# Shaping a helical minibinder against a DUF4902 protein

The target is a protein containing DUF4902, a domain of unknown function. The sequence used here may cover just one domain of it.

Target sequence: MTSTYTLPHAPYIEAIEAALTEAKLTPEQTDAFVEDSYDVPYLRGVITLTTETSGIPATRWPHGLILIWDWHTGRDEDYARGPVWQWARLNDDGSNAWPYEQLPVADWAAPPMLAAAVATLAHTGTPTPMASGWHQHLQAPVEAAIRKWEAS

The site combines a helical surface, including target A23 and the stretch from P112 to T124, with neighboring loops that carry target K24, L25, P57 and much of T128 to H135. A 74-residue minibinder meets it with its second and third helices.

Starting binder: MKSDFTAEELKKKMKEIEKQAKENGIENSEELKDLKYLLDQMLQLEDSDDEDDRSLVEILYTLFIQMIKEIKKQ

Folding the sequences together gives this model.
């Protein structure tokens, strides 16, 4: 990398990428950033799955699928505080279908269980609900880093 | 990849981990609930010849085994 900076949520997004890769759903691209195009900034992670790298069925996903993890501050009245997992189909021009769909997983989904919900979504069109959260000893430092980011 | 499991083997693994979870007081954990759900999905697809279903079952089996190992660490 020509530059490296650590966003507070990057360790969680990286854990998800690793779990997807281990499950043979290797992402084509993984991004973690601050979305600050609006009045109230929030944290976003985006993971792109394609037939070529992730093995998802081309007939169902000819242009791919994205997974989105947003952490909202709660200062925007339209968005509850905390994280949410969502997904969208990609279109032939690189845009995504609208609106985003919510994944039926815990807000801090355990990475293997996020992978299970995604595998089911990719292969059947319907994501399976999964309740397990990320291990607390891994989640807590990331939450603390997010709170520091939020206060800055 | 050739499947190395049958429905009976999966059910046996589930019974074993349920017993261990009960002995450790975690029989009602979210992890065990998710594990049961993975089992049910794999059983529904047990006899499918559809290539996408076989790929899904292979993925779910990997995650099922991984989750069993995680529960045993607790």

All structures and binding outcomes here are computed, not measured. Each design is compared with its parent, the best sequence up to that point. Mutations are always in the binder. Residues numbered above 100 belong to the target, and its lower-numbered residues are labeled as such.

## Design 1: E30Q/T62I

E30Q/T62I is predicted to be beneficial and becomes the parent. On helix 2, Q30 keeps the glutamate's contact with A131 and trades a backbone hydrogen bond to S132 for packing. On helix 3, T62 had no steady partner, whereas I62 rests against target K24, and nearby L63 now reaches target A23. The added nonpolar contact is a plausible source of the gain.

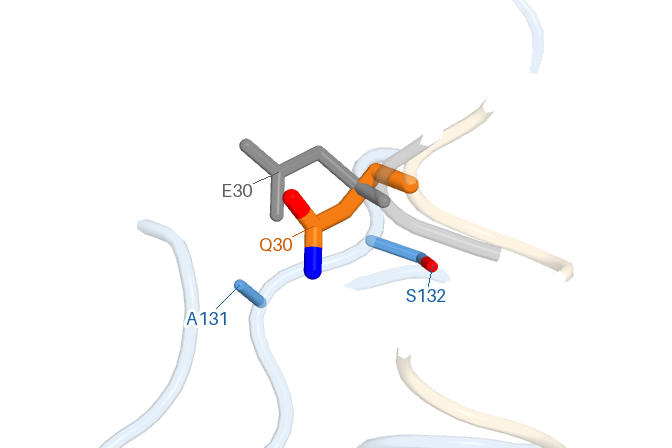
E30Q beside A131 and S132, with the old side chain gray, the new one orange and target residues blue. Only one of the repeated predictions is pictured each time, with dashes for its possible hydrogen bonds; the text follows the consensus of the predictions, so the two can differ.

## Design 2: K19E/E46I/L63V

K19E/E46I/L63V outperforms the parent in silico and replaces it. Positions 19 and 46 lie outside the interface. The smaller V63 retains P112 and A116 but lets go of A115 and target A23, which I62 picks up. A compact side chain may fit better here, though the distant mutations could also contribute.

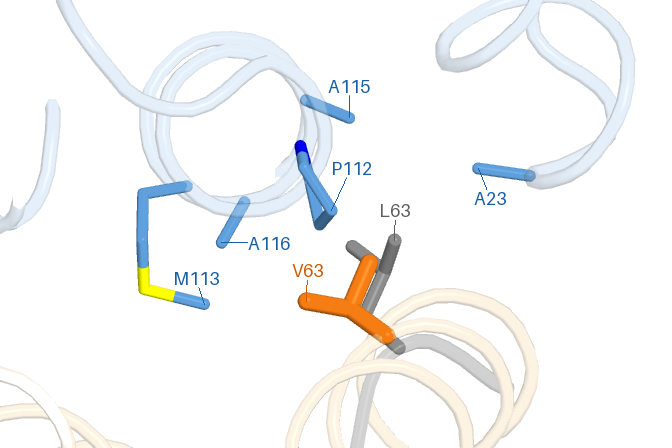
L63V with target A23, P112, A115 and A116.

## Design 3: L56Y/V63Y/Q66I

L56Y/V63Y/Q66I is computed to be strongly unfavorable and is dropped. Y56 adds a hydrogen bond to T120, Y63 reaches target A19 and A23, and I66 touches target E22. Between the tyrosines, however, I59 loses A119 and H123, and L60 loses T120. The large rings probably prop helix 3 away from the alanine-rich surface.

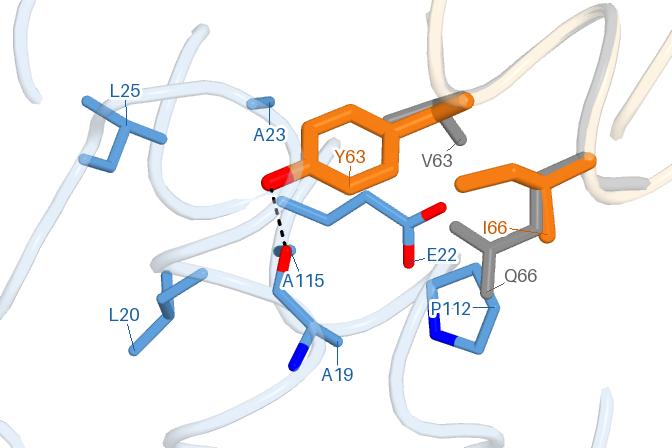
V63Y and Q66I with target A19, E22, A23 and P112.

## Design 4: L38E/E70R

L38E/E70R is predicted to bind more weakly, so the parent stays. R70 packs and hydrogen bonds with H135 just as the glutamate did. The clearer change is on helix 2, where L38 lay against M130 and E38 only grazes it. A carboxylate is likely a poor partner for that greasy methionine.

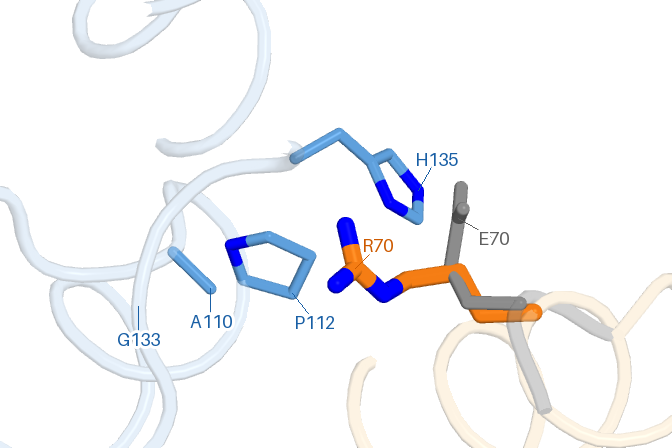
E70R near P112 and H135.

## Design 5: D34F/D52E/I59L

D34F/D52E/I59L is predicted to be severely deleterious and is discarded. The complex cannot be modeled reliably, so only the old contacts offer clues. D34 hydrogen bonded to S132 and the backbone of A131 and S132, which phenylalanine's side chain cannot do. That makes it the leading suspect, although the contacts of D52 and I59 were also at stake.

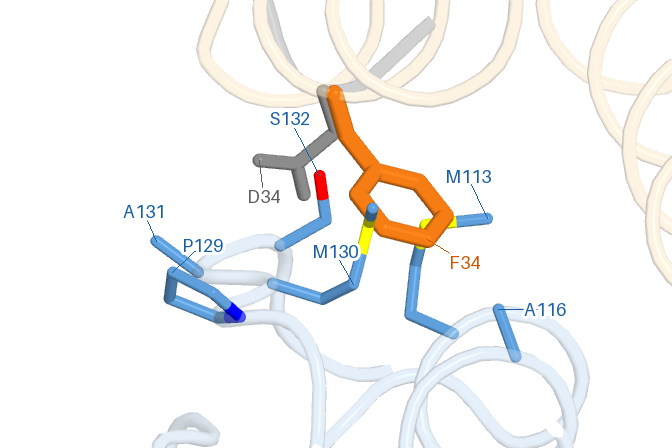
D34F, laid onto the parent's pose, with M113, M130, A131 and S132.

## Design 6: Y37F/M67V/I71V

Y37F/M67V/I71V is predicted to be neutral, and the parent is kept. F37 covers P129 and M130 without the tyrosine hydroxyl, V67 preserves contact with P112 and M113, and position 71 stays clear of the target. E70 loses H135 at no evident net cost.

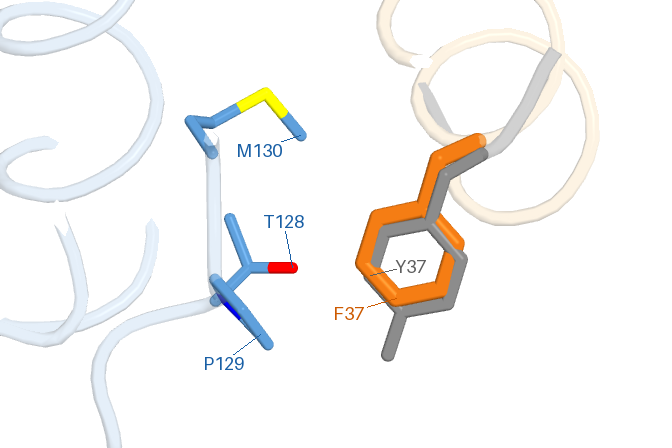
Y37F beside T128, P129 and M130.

## Design 7: E31N/L38E

E31N/L38E underperforms in silico and is set aside. N31 keeps the backbone hydrogen bond to S132 and adds another, but E38 again gives up firm packing against M130. Two different designs sharing L38E and this loss suggest that position 38 needs its nonpolar contact.

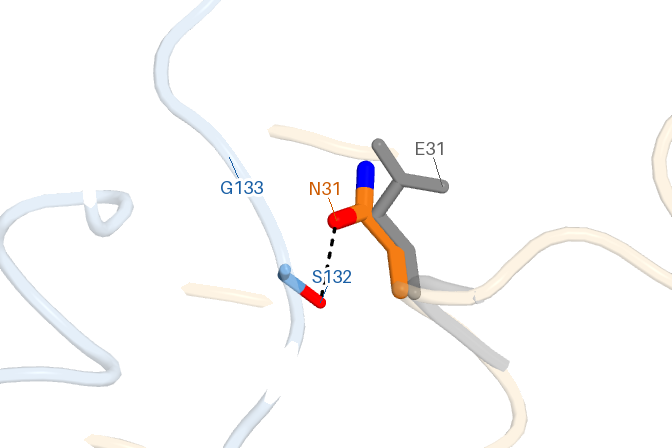
E31N next to S132 and G133.

## Design 8: Q30E/Y37E/D52Y

Q30E/Y37E/D52Y leaves predicted binding about the same and is not adopted. E30 regains its backbone bond to S132, E37 shifts from P129 to T128 while holding M130, and Y52 adds H123 to its contact with target P57. That Q30 can revert here hints that T62I mattered more in design 1.

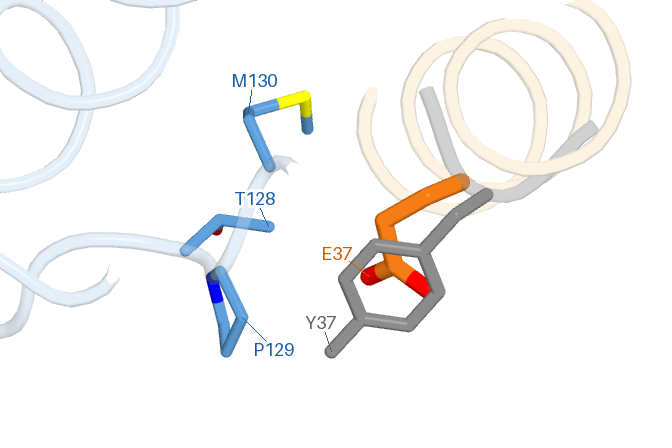
Y37E with T128, P129 and M130.

## Design 9: M1S/L60F/K73A

M1S/L60F/K73A is computed to be favorable and is carried forward as the parent. Neither terminal mutation touches the target. L60 contacted A116 and T120, whereas F60 rests on A116 alone. Nearby, D52 gains packing and a hydrogen bond with H123 as I59 loses that histidine. Helix 3 may be better seated, but the contacts do not single out a cause.

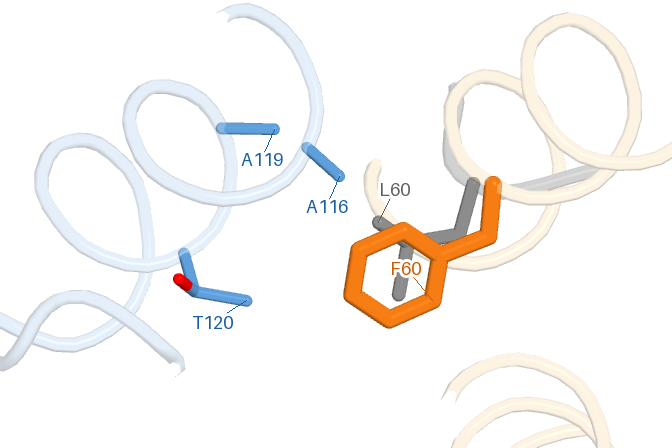
L60F beside A116, A119 and T120.

## Design 10: Q41K/S55Y/L56Y

Q41K/S55Y/L56Y is predicted to bind far more weakly and goes no further. K41 forfeits the glutamine's hydrogen bond to T128, and Y55 leaves H123. Y56 adds A122, but D52 loses H123 and, as in design 3, I59 loses A119. A ring at 56 again seems to unseat its neighbors.

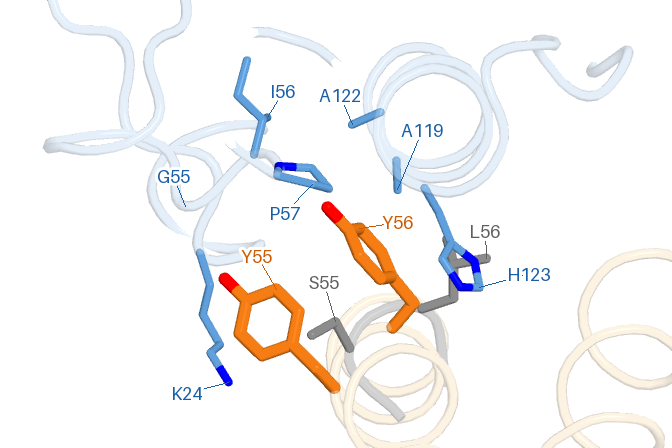
S55Y and L56Y with target K24, P57, A119, A122 and H123.

## Design 11: Y37S/E58Q/I59R

Y37S/E58Q/I59R is predicted to be harmless, with no gain to justify a new parent. Position 37 makes only glancing contact before and after, and 58 makes no steady contact. R59 keeps the isoleucine's packing on A119 and target L25 while hydrogen bonding to the backbone of target A23, K24 and S54. Arginine's hydrocarbon stem apparently stands in for isoleucine.

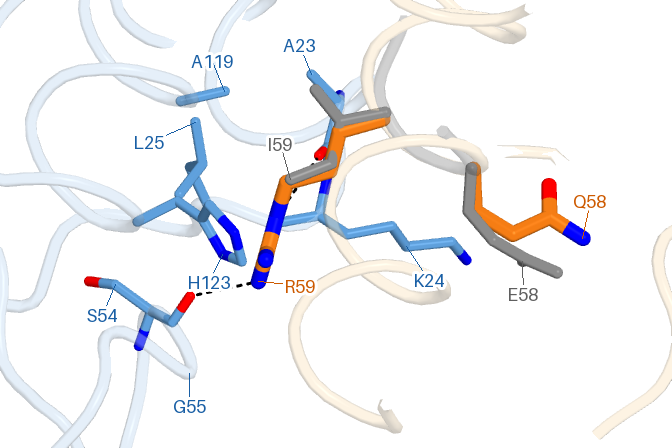
E58Q and I59R with target A23, K24, L25, S54 and A119.

## Design 12: E31Q/L38V/D52Q

E31Q/L38V/D52Q is predicted to be harmful and is rejected. Q31 still bonds to S132, V38 still touches M130, and Q52 still bonds to H123, although Q41 loses its bond to T128. The contacts explain little here. Valine may simply cover the methionine less well than leucine.

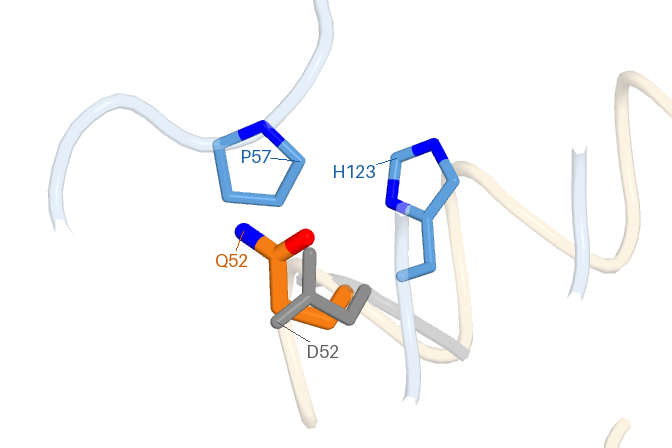
D52Q with target P57 and H123.

## Design 13: D34S/L56W/E70D

D34S/L56W/E70D underperforms the parent in silico and is not retained. S34 keeps its bond to A131, but positions 30, 31 and 34 all lose their bonds to S132. W56 spreads onto target L25, P57 and A122, and D70 engages H135. These additions apparently cannot offset a loosened loop and the loss of D52's bond to H123.

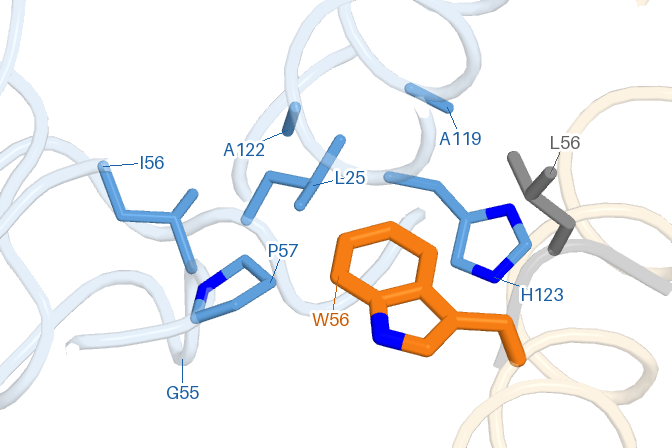
L56W with target L25, P57, A119, A122 and H123.

## Design 14: D52G/F60I/E70S

D52G/F60I/E70S is computed to be unfavorable, leaving the parent in place. S70 gains a hydrogen bond to H135, but G52 loses the one to H123, and I60 no longer packs against A116. Either loss could matter, and glycine's flexibility may also destabilize helix 3.

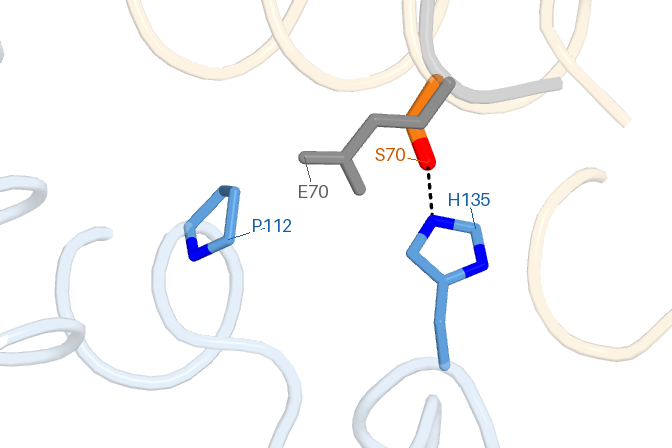
E70S near P112 and H135.

## Design 15: Y37F/Q66T

Y37F/Q66T makes little difference in silico, so the parent stands. F37 settles against T128 and M130, while Q41 loses its bond to T128. T66 contacts P112 as the glutamine did. Both positions appear to tolerate some variation.

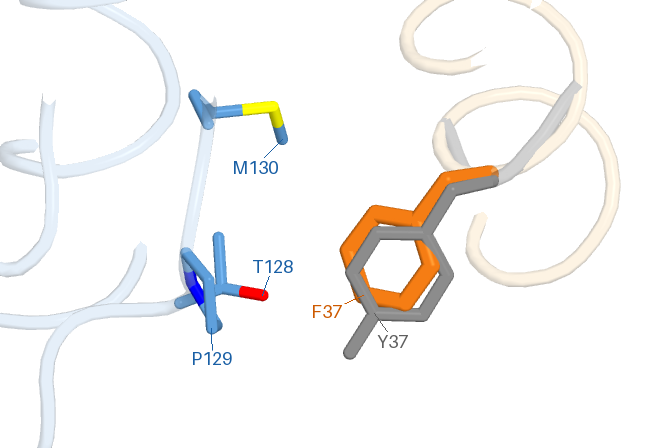
Y37F against T128, P129 and M130.

## Design 16: L38V/D52M/L56D

L38V/D52M/L56D is predicted to be highly deleterious and is abandoned. V38 holds M130, but M52 leaves the target. D56 hydrogen bonds to H123 while surrendering A119, and I59 and F60 lose their packing too. A charge at this nonpolar position probably disrupts the seating of helix 3.

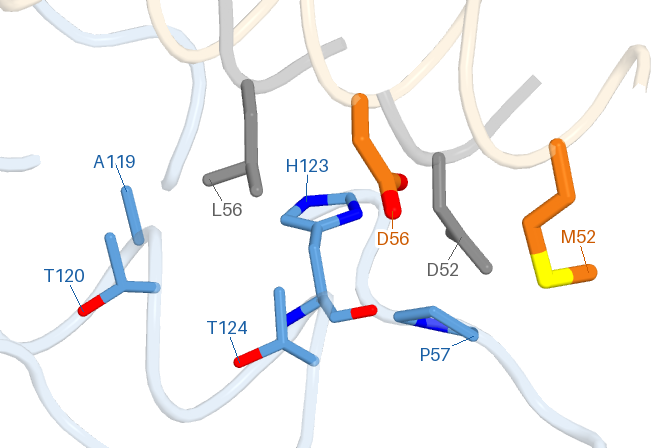
D52M and L56D with target P57, A119, T120 and H123.

## Design 17: Q30I/Y37F/E58Q

Q30I/Y37F/E58Q is computed to be neutral and is not kept. I30 packs against A131 and S132 without the former backbone bond, F37 touches M130, and Q58 stays out of the interface. E31, L38 and Q41 each lose a contact, so the contacts do not readily explain the unchanged outcome.

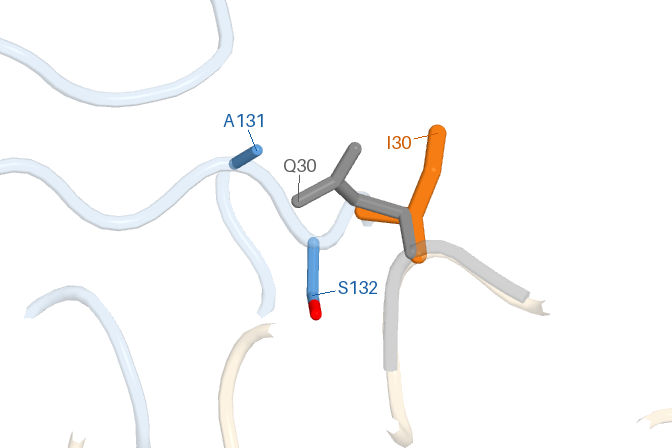
Q30I beside A131 and S132.

## The final binder

Design 9 is the best overall, carrying M1S/K19E/E30Q/E46I/L60F/T62I/L63V/K73A. It is predicted to bind far more tightly than the starting binder, with a confidently modeled interface.

Final sequence: SKSDFTAEELKKKMKEIEEQAKENGIENSQELKDLKYLLDQMLQLIDSDDEDDRSLVEIFYIVFIQMIKEIKAQ

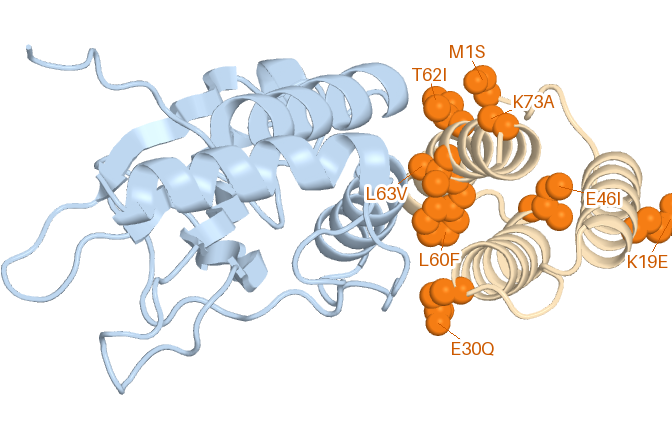
The final complex, with the target pale blue, the binder pale orange and side chains that differ from the start as orange spheres.

## What this target wants

Because mutations came in groups, these preferences are inferences. On helix 3, the predictions favor a close-fitting nonpolar face: L56 against A119 and H123, F60 on A116, I62 beside target E22 to K24, and a compact V63 on P112 and A116. Position 59 suits isoleucine or arginine, both of which reach A119 and target L25. Position 67 accepts methionine or valine, and D52 adds a polar contact with H123.

On helix 2, the predictions favor D34 hydrogen bonding to the A131–S132 loop and L38 against M130. Positions 30, 37, 58 and 66 look comparatively forgiving.

The predictions argue against aromatics or aspartate at 56, tyrosine at 63, glutamate or valine at 38, and replacing D34. Extra hydrogen bonds, including those to H135, did not rescue the modeled designs that gave up these features.